# Fitting a Minibinder to a TerB Family Protein

A phenylalanine near the end of a helix marked one side of the site on the target, a bacterial tellurite resistance protein of the TerB family. The site was largely helical, with charged residues bordering a nonpolar surface, and the binder was a 92-residue minibinder.

Target sequence, possibly a single domain of the protein: MDEFTRRKLCRLIAGVVVVDDDLDPAEDAFINNLLKKFELGSEERDALFPIMDGDEAARELMTFPEAVRGEAFGILVEAAAADKKYATEERVFLERVAEVIGVPKAELDKMMEKALAG

Starting binder sequence: SPSYYEVAEEALREGRASEETVRRALEAVARQNGFSREDVERAMREEARDVLDIMEELVEAARAGGSPAFLLASMPGFEEALVFMFRRIANQ

Every structure described here, and every gain, loss or tie in binding, was estimated by computation and not measured. Each design made one substitution in the baseline, the best binder found up to that point, and was compared with it.

## Design 1: L to N at position 72

In the binder's fourth helix, L72 rested against target I13. The predicted effect of substituting N was weaker binding. No reliable bound structure emerged, but a polar amide was probably a poor partner for the hydrocarbon side chain of I13. The baseline kept L72.

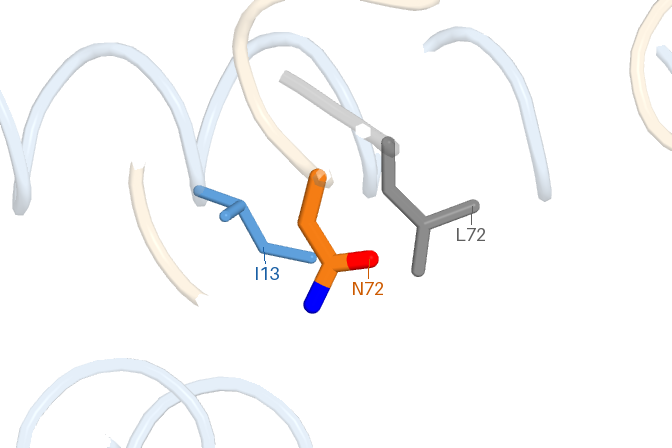
L to N at position 72 beside target I13, with the old side chain gray, the new one orange and target residues blue. These views use one predicted model apiece and draw its polar contacts as dashes; a bond that most other predictions lack is treated as absent in the text.

## Design 2: A to G at position 81

Binder A81, also in helix 4, nestled against target L34, F38 and L48. All told, the G variant was predicted to bind about as strongly. Glycine only grazed F38 and L48, while binder F70 gained contact with target I31. The alanine methyl group appeared dispensable, though the baseline retained it.

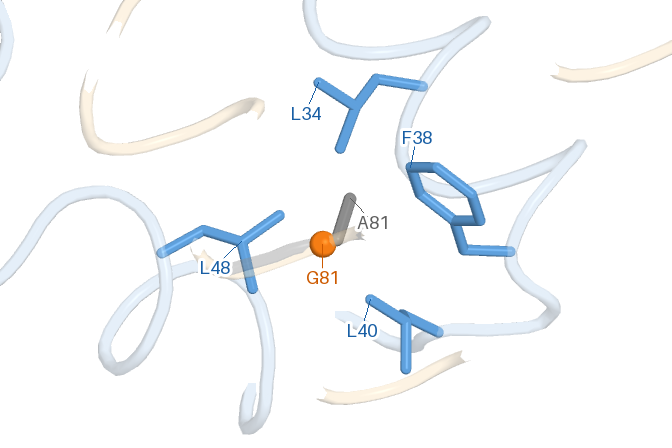
A to G at position 81, with target L34, F38, L40 and L48.

## Design 3: E to R at position 57

From helix 3, binder E57 lay against target F30 and hydrogen-bonded to N33. The R variant, set against the baseline, was a weaker predicted binder and was dropped. Its placement on the target was uncertain, so the contacts could not explain the decline.

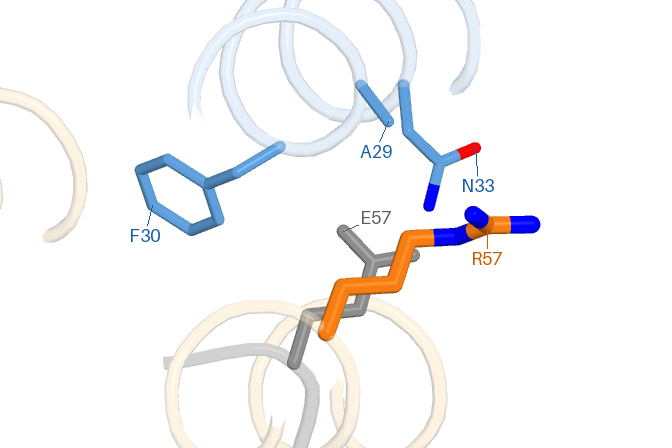
E to R at position 57, with target A29, F30 and N33.

## Design 4: G to N at position 77

Binder G77, in helix 4, only brushed target L48 and F49. With N in its place, the binder ended up binding worse in the model, and no dependable arrangement of the complex was found. There may have been little room for a side chain, particularly a polar one, beside these nonpolar residues. G77 stayed.

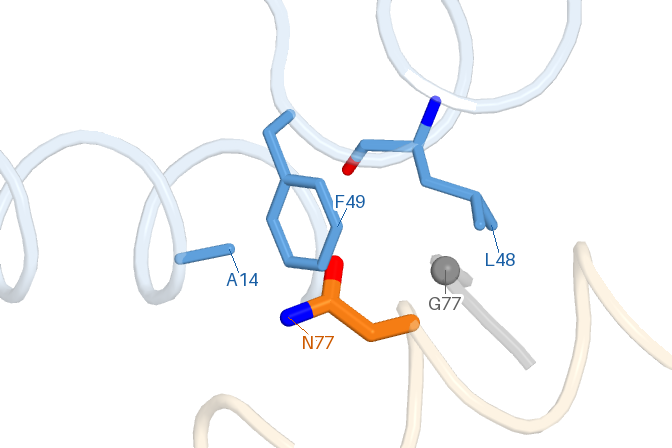
G to N at position 77, with target A14, L48 and F49.

## Design 5: R to E at position 88

Near the end of helix 4, binder R88 hydrogen-bonded to the backbone of target F38. On this prediction, substituting E made binding much weaker, and the bound position was left in doubt. Arginine can donate a hydrogen bond to a backbone carbonyl, whereas a charged glutamate cannot, and nearby target E39 may have repelled the new charge. R88 was retained.

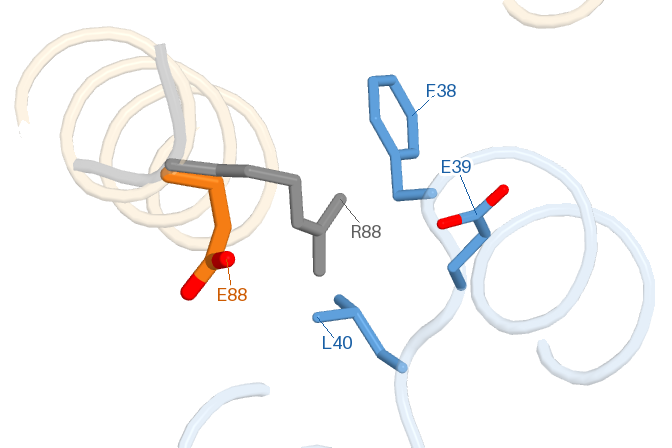
R to E at position 88, with the variant overlaid on the earlier design's pose beside target F38, E39 and L40.

## Design 6: L to V at position 82

Binder L82, in helix 4, leaned on target F38. Substituting V was predicted to give neither stronger nor weaker binding. The shorter side chain scarcely reached F38, but binder I54 now touched that ring, and binder E80 formed a salt bridge with target R7. These shifts may have offset the lost packing. The baseline was unchanged.

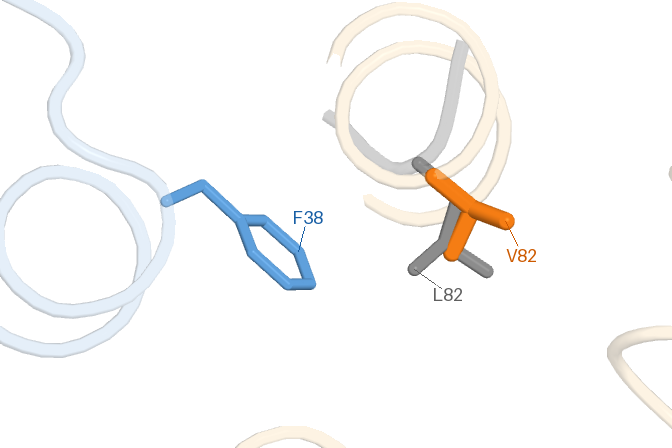
L to V at position 82, with target F38.

## Design 7: P to Y at position 76

Within helix 4, binder P76 contacted target C10 and R11. All told, the Y variant was predicted to bind the target more strongly. Tyrosine kept both partners and extended to target R7, A14 and L48, while binder E80 gained a salt bridge with R7. The broad ring probably covered surface that proline could not reach, and it also restored a backbone NH to the helix. This design became the baseline.

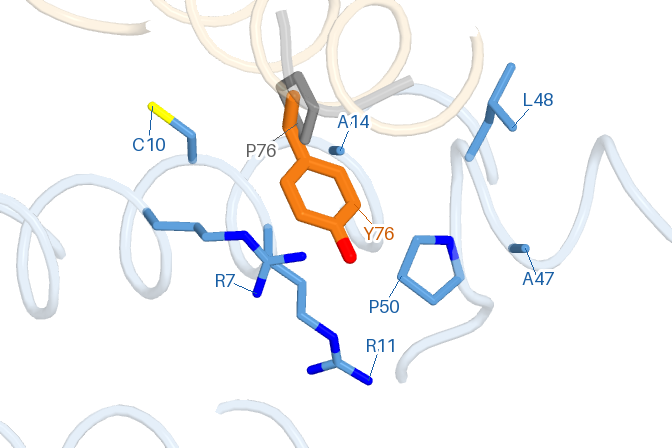
P to Y at position 76, with target R7, C10, R11, A14 and L48 among the residues shown.

## Design 8: E to I at position 9

Binder E9, in helix 1, formed a salt bridge with target R6. The I variant, set against the baseline, was an equivalent binder in the calculation. Isoleucine made no lasting contact with the target, suggesting that the salt bridge contributed little in this design. The substitution was not carried forward.

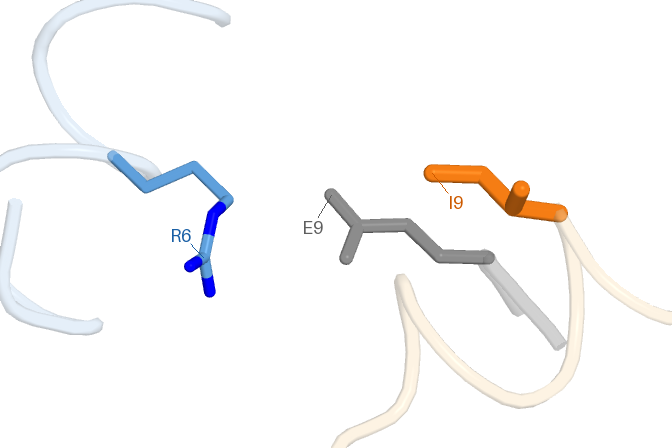
E to I at position 9, with target R6.

## Design 9: F to G at position 78

The ring of binder F78, in helix 4, lay against target L34 and F38. Reduced to G at this position, the binder was expected to bind far worse, and it could not be placed with confidence. Removing the ring presumably left a hollow in the nonpolar interface, and flexible glycine may also have loosened the helix. F78 remained.

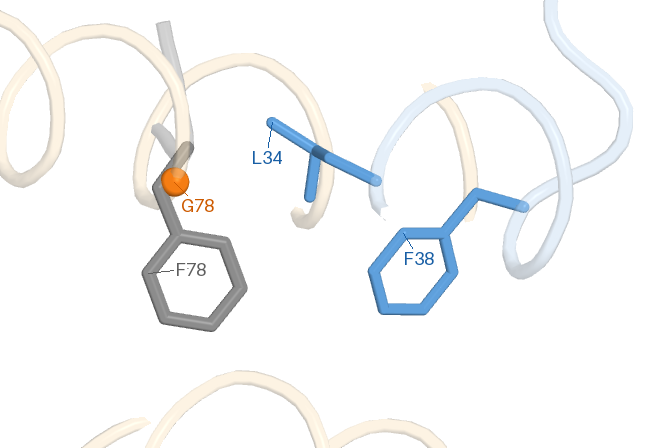
F to G at position 78, with target L34 and F38.

## Design 10: D to H at position 39

Binder D39, in helix 3, had no persistent contact with the target. On this prediction, substituting H made binding essentially no different. Histidine found no partner either, as was reasonable for a position away from the interface. The baseline kept D39.

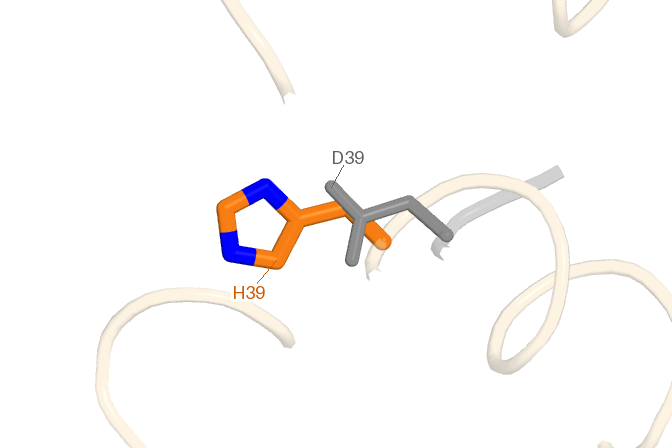
D to H at position 39, with no target residue near enough to appear.

## Design 11: Y to E at position 76

The recently introduced binder Y76 spanned target R7, C10, R11, A14 and L48. The computed effect of substituting E was much weaker binding. No trustworthy complex was obtained. Although the target arginines might have welcomed an acid, the result suggested that this patch favored nonpolar coverage, which even proline had partly supplied. Y76 was kept.

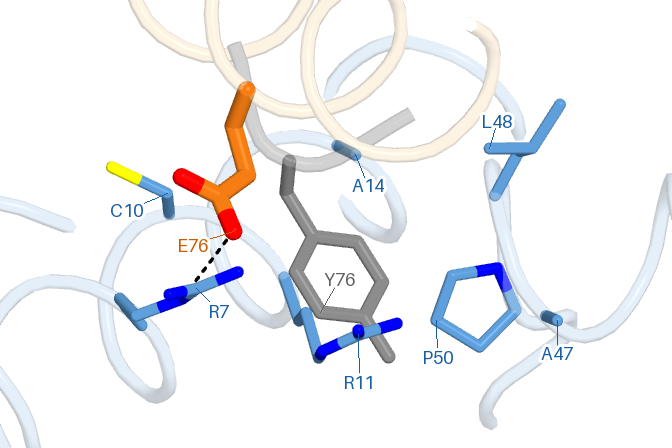
Y to E at position 76, with target R7, C10, R11, A14 and L48 among the residues shown.

## Design 12: F to L at position 70

Early in helix 4, binder F70 touched target E27, F30 and I31. All told, the L variant bound more weakly in the model. Leucine contacted target V17 and E27 but no longer met F30 or I31. The smaller side chain apparently could not replace the packing between aromatic rings, and F70 stayed.

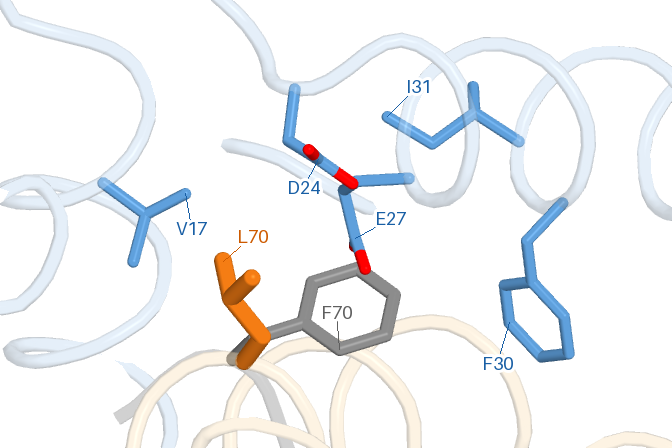
F to L at position 70, with target V17, D24, E27, F30 and I31.

## Design 13: F to W at position 78

Binder F78 again occupied its place against target L34 and F38. The W variant, set against the baseline, was a weaker predicted binder and was discarded. Tryptophan merely skimmed L34 and lost F38. Together with the glycine result, this implied a space suited to a phenyl ring, where extra bulk did not mean extra contact.

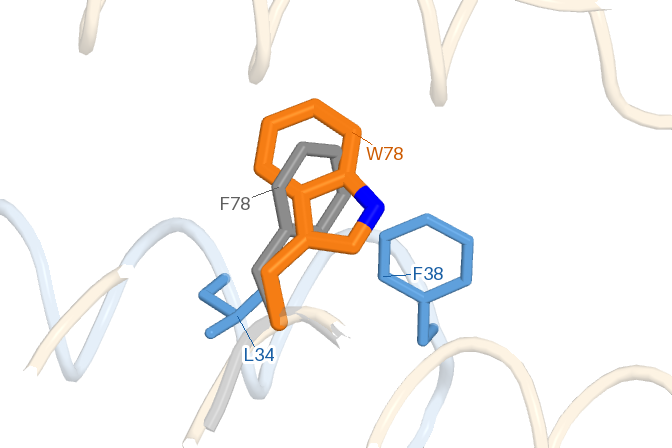
F to W at position 78, with target L34 and F38.

## Design 14: I to Y at position 54

From helix 3, binder I54 pressed against target F30, N33, L34 and K37. With Y substituted, the binder ended up with far worse predicted binding. Tyrosine still touched F30, L34 and K37, but it lost N33, and the salt bridge between binder D50 and target K37 disappeared. The larger ring may have disturbed the fit of the neighboring helices. I54 was retained.

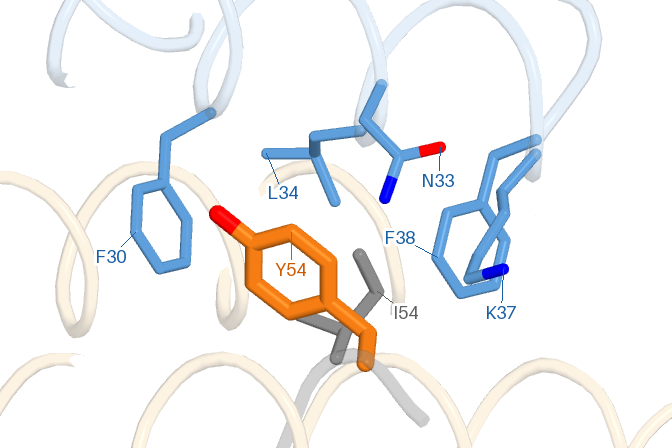
I to Y at position 54, with target F30, N33, L34, K37 and F38.

## Design 15: A to K at position 81

In this baseline, binder A81 sat against target L34 and F38. On this prediction, substituting K made binding much weaker, with no well-defined bound structure. A long, charged side chain was probably hard to bury in a tight nonpolar space. Since glycine had been tolerated, small size seemed to matter more than the methyl group itself. A81 stayed.

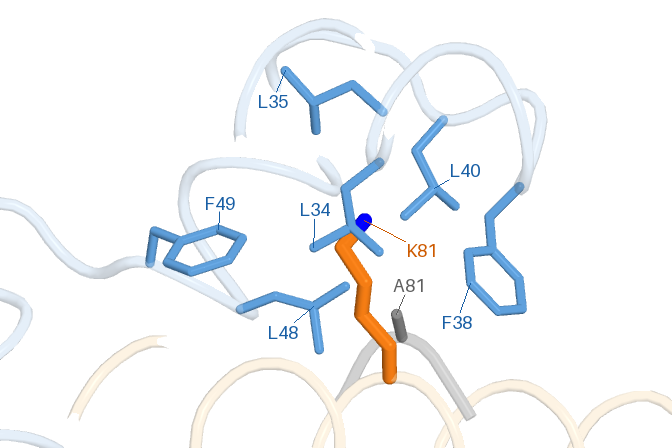
A to K at position 81, with target L34, L35, F38, L40, L48 and F49.

## Design 16: Q to R at position 32

Binder Q32, in helix 2, made only glancing contact with target E3. The predicted effect of substituting R was much stronger binding. Arginine formed a salt bridge with E3 and lay against target R7, despite their like charges. Elsewhere, binder S67 gained hydrogen bonds to target E27, and binder L72 reached target L9. The new charge pair probably helped, perhaps along with a subtle reseating of the binder. This design became the baseline, carrying both R32 and Y76.

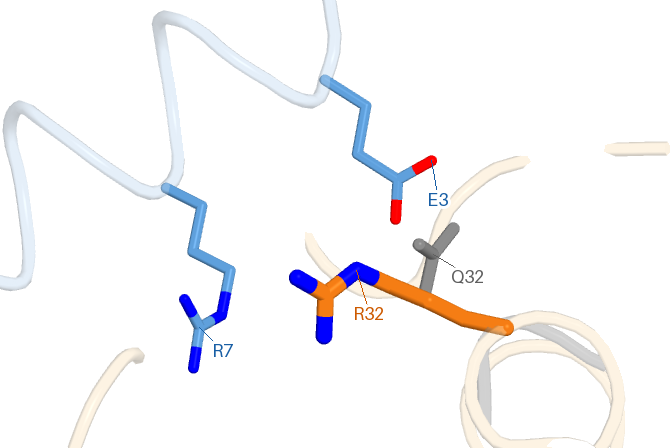
Q to R at position 32, with target E3 and R7.

## Design 17: F to L at position 70, with R32 present

Binder F70 now contacted target L23, E27 and F30. All told, the L variant was computed to bind far more weakly. Leucine retained only E27, and the hydrogen bonds from binder S67 to that residue vanished. Leucine had thus lost target F30 in both settings, supporting the inference that the ring helped seat this end of helix 4. F70 was kept.

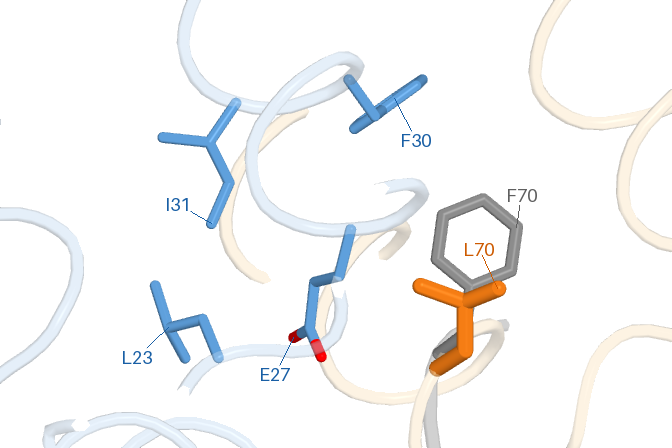
F to L at position 70, with target L23, E27, F30 and I31.

## Design 18: E to W at position 9

Binder E9 still formed its salt bridge with target R6. The W variant, set against the baseline, was a far weaker predicted binder and was set aside. Tryptophan made no stable target contact, and the links from binder R32 to target E3 and from binder S67 to target E27 were lost. Isoleucine had earlier given up the R6 salt bridge without penalty, so that loss alone was an unlikely explanation. The bulky ring may have upset the arrangement around R32, although the two substitutions were made in different baselines.

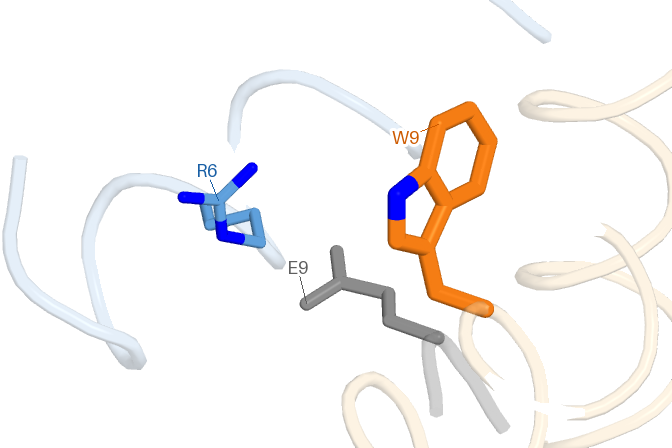
E to W at position 9, with target R6.

## Design 19: E to R at position 57, with R32 and Y76 present

Binder E57 continued to rest on target F30 and hydrogen-bond to N33. With R substituted, the binder was expected to bind about as well as before. Arginine preserved the F30 contact but gave up the hydrogen bond. The same substitution had been unfavorable in the starting design, so the improved interface may have been better able to absorb it. The baseline kept E57.

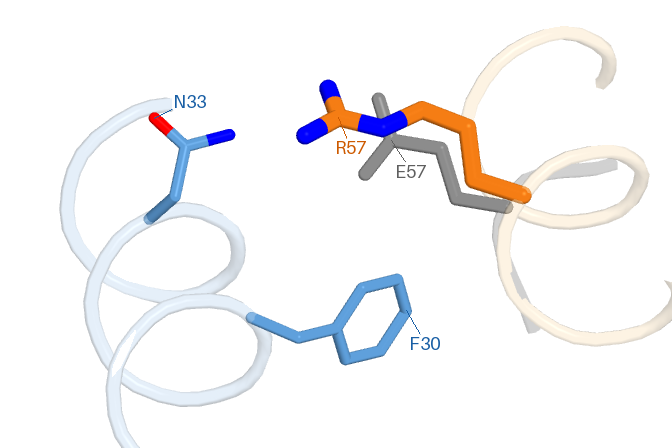
E to R at position 57, with target F30 and N33.

## The resulting binder

The best design overall was design 16, which combined P to Y at position 76 with Q to R at position 32. It was predicted to bind far better than the starting design, and its interface was modelled with confidence.

Final binder sequence: SPSYYEVAEEALREGRASEETVRRALEAVARRNGFSREDVERAMREEARDVLDIMEELVEAARAGGSPAFLLASMYGFEEALVFMFRRIANQ

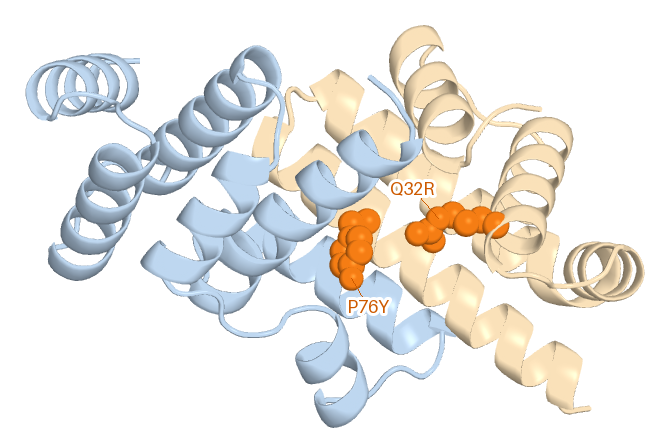
The final complex, with the target pale blue, the binder pale orange and the side chains that differ from the start shown as orange spheres.

## What the predictions favored at this site

The predictions favored closely fitted nonpolar side chains over target F30, L34 and F38, supplied by binder I54, F70 and F78. Size mattered in both directions: tyrosine at 54, leucine at 70, and glycine or tryptophan at 78 all lowered predicted binding. Along the target's first helix, the calculations preferred leucine at binder position 72, against I13, and tyrosine at 76, over C10, R11 and A14. They also favored keeping binder positions 77 and 81 small, with glycine at the former and alanine or glycine at the latter.

At the rim, the predictions favored arginine at binder position 32, paired with target E3, and at 88, bonded to the backbone of target F38. Binder positions 39 and 82 accepted the substitutions tried, whereas tolerance at 9 and 57 varied with the substitution or the baseline. The changes to avoid, on these estimates, were polar or charged groups facing the nonpolar surface, an acid at 88, and oversized rings at 9, 54 or 78.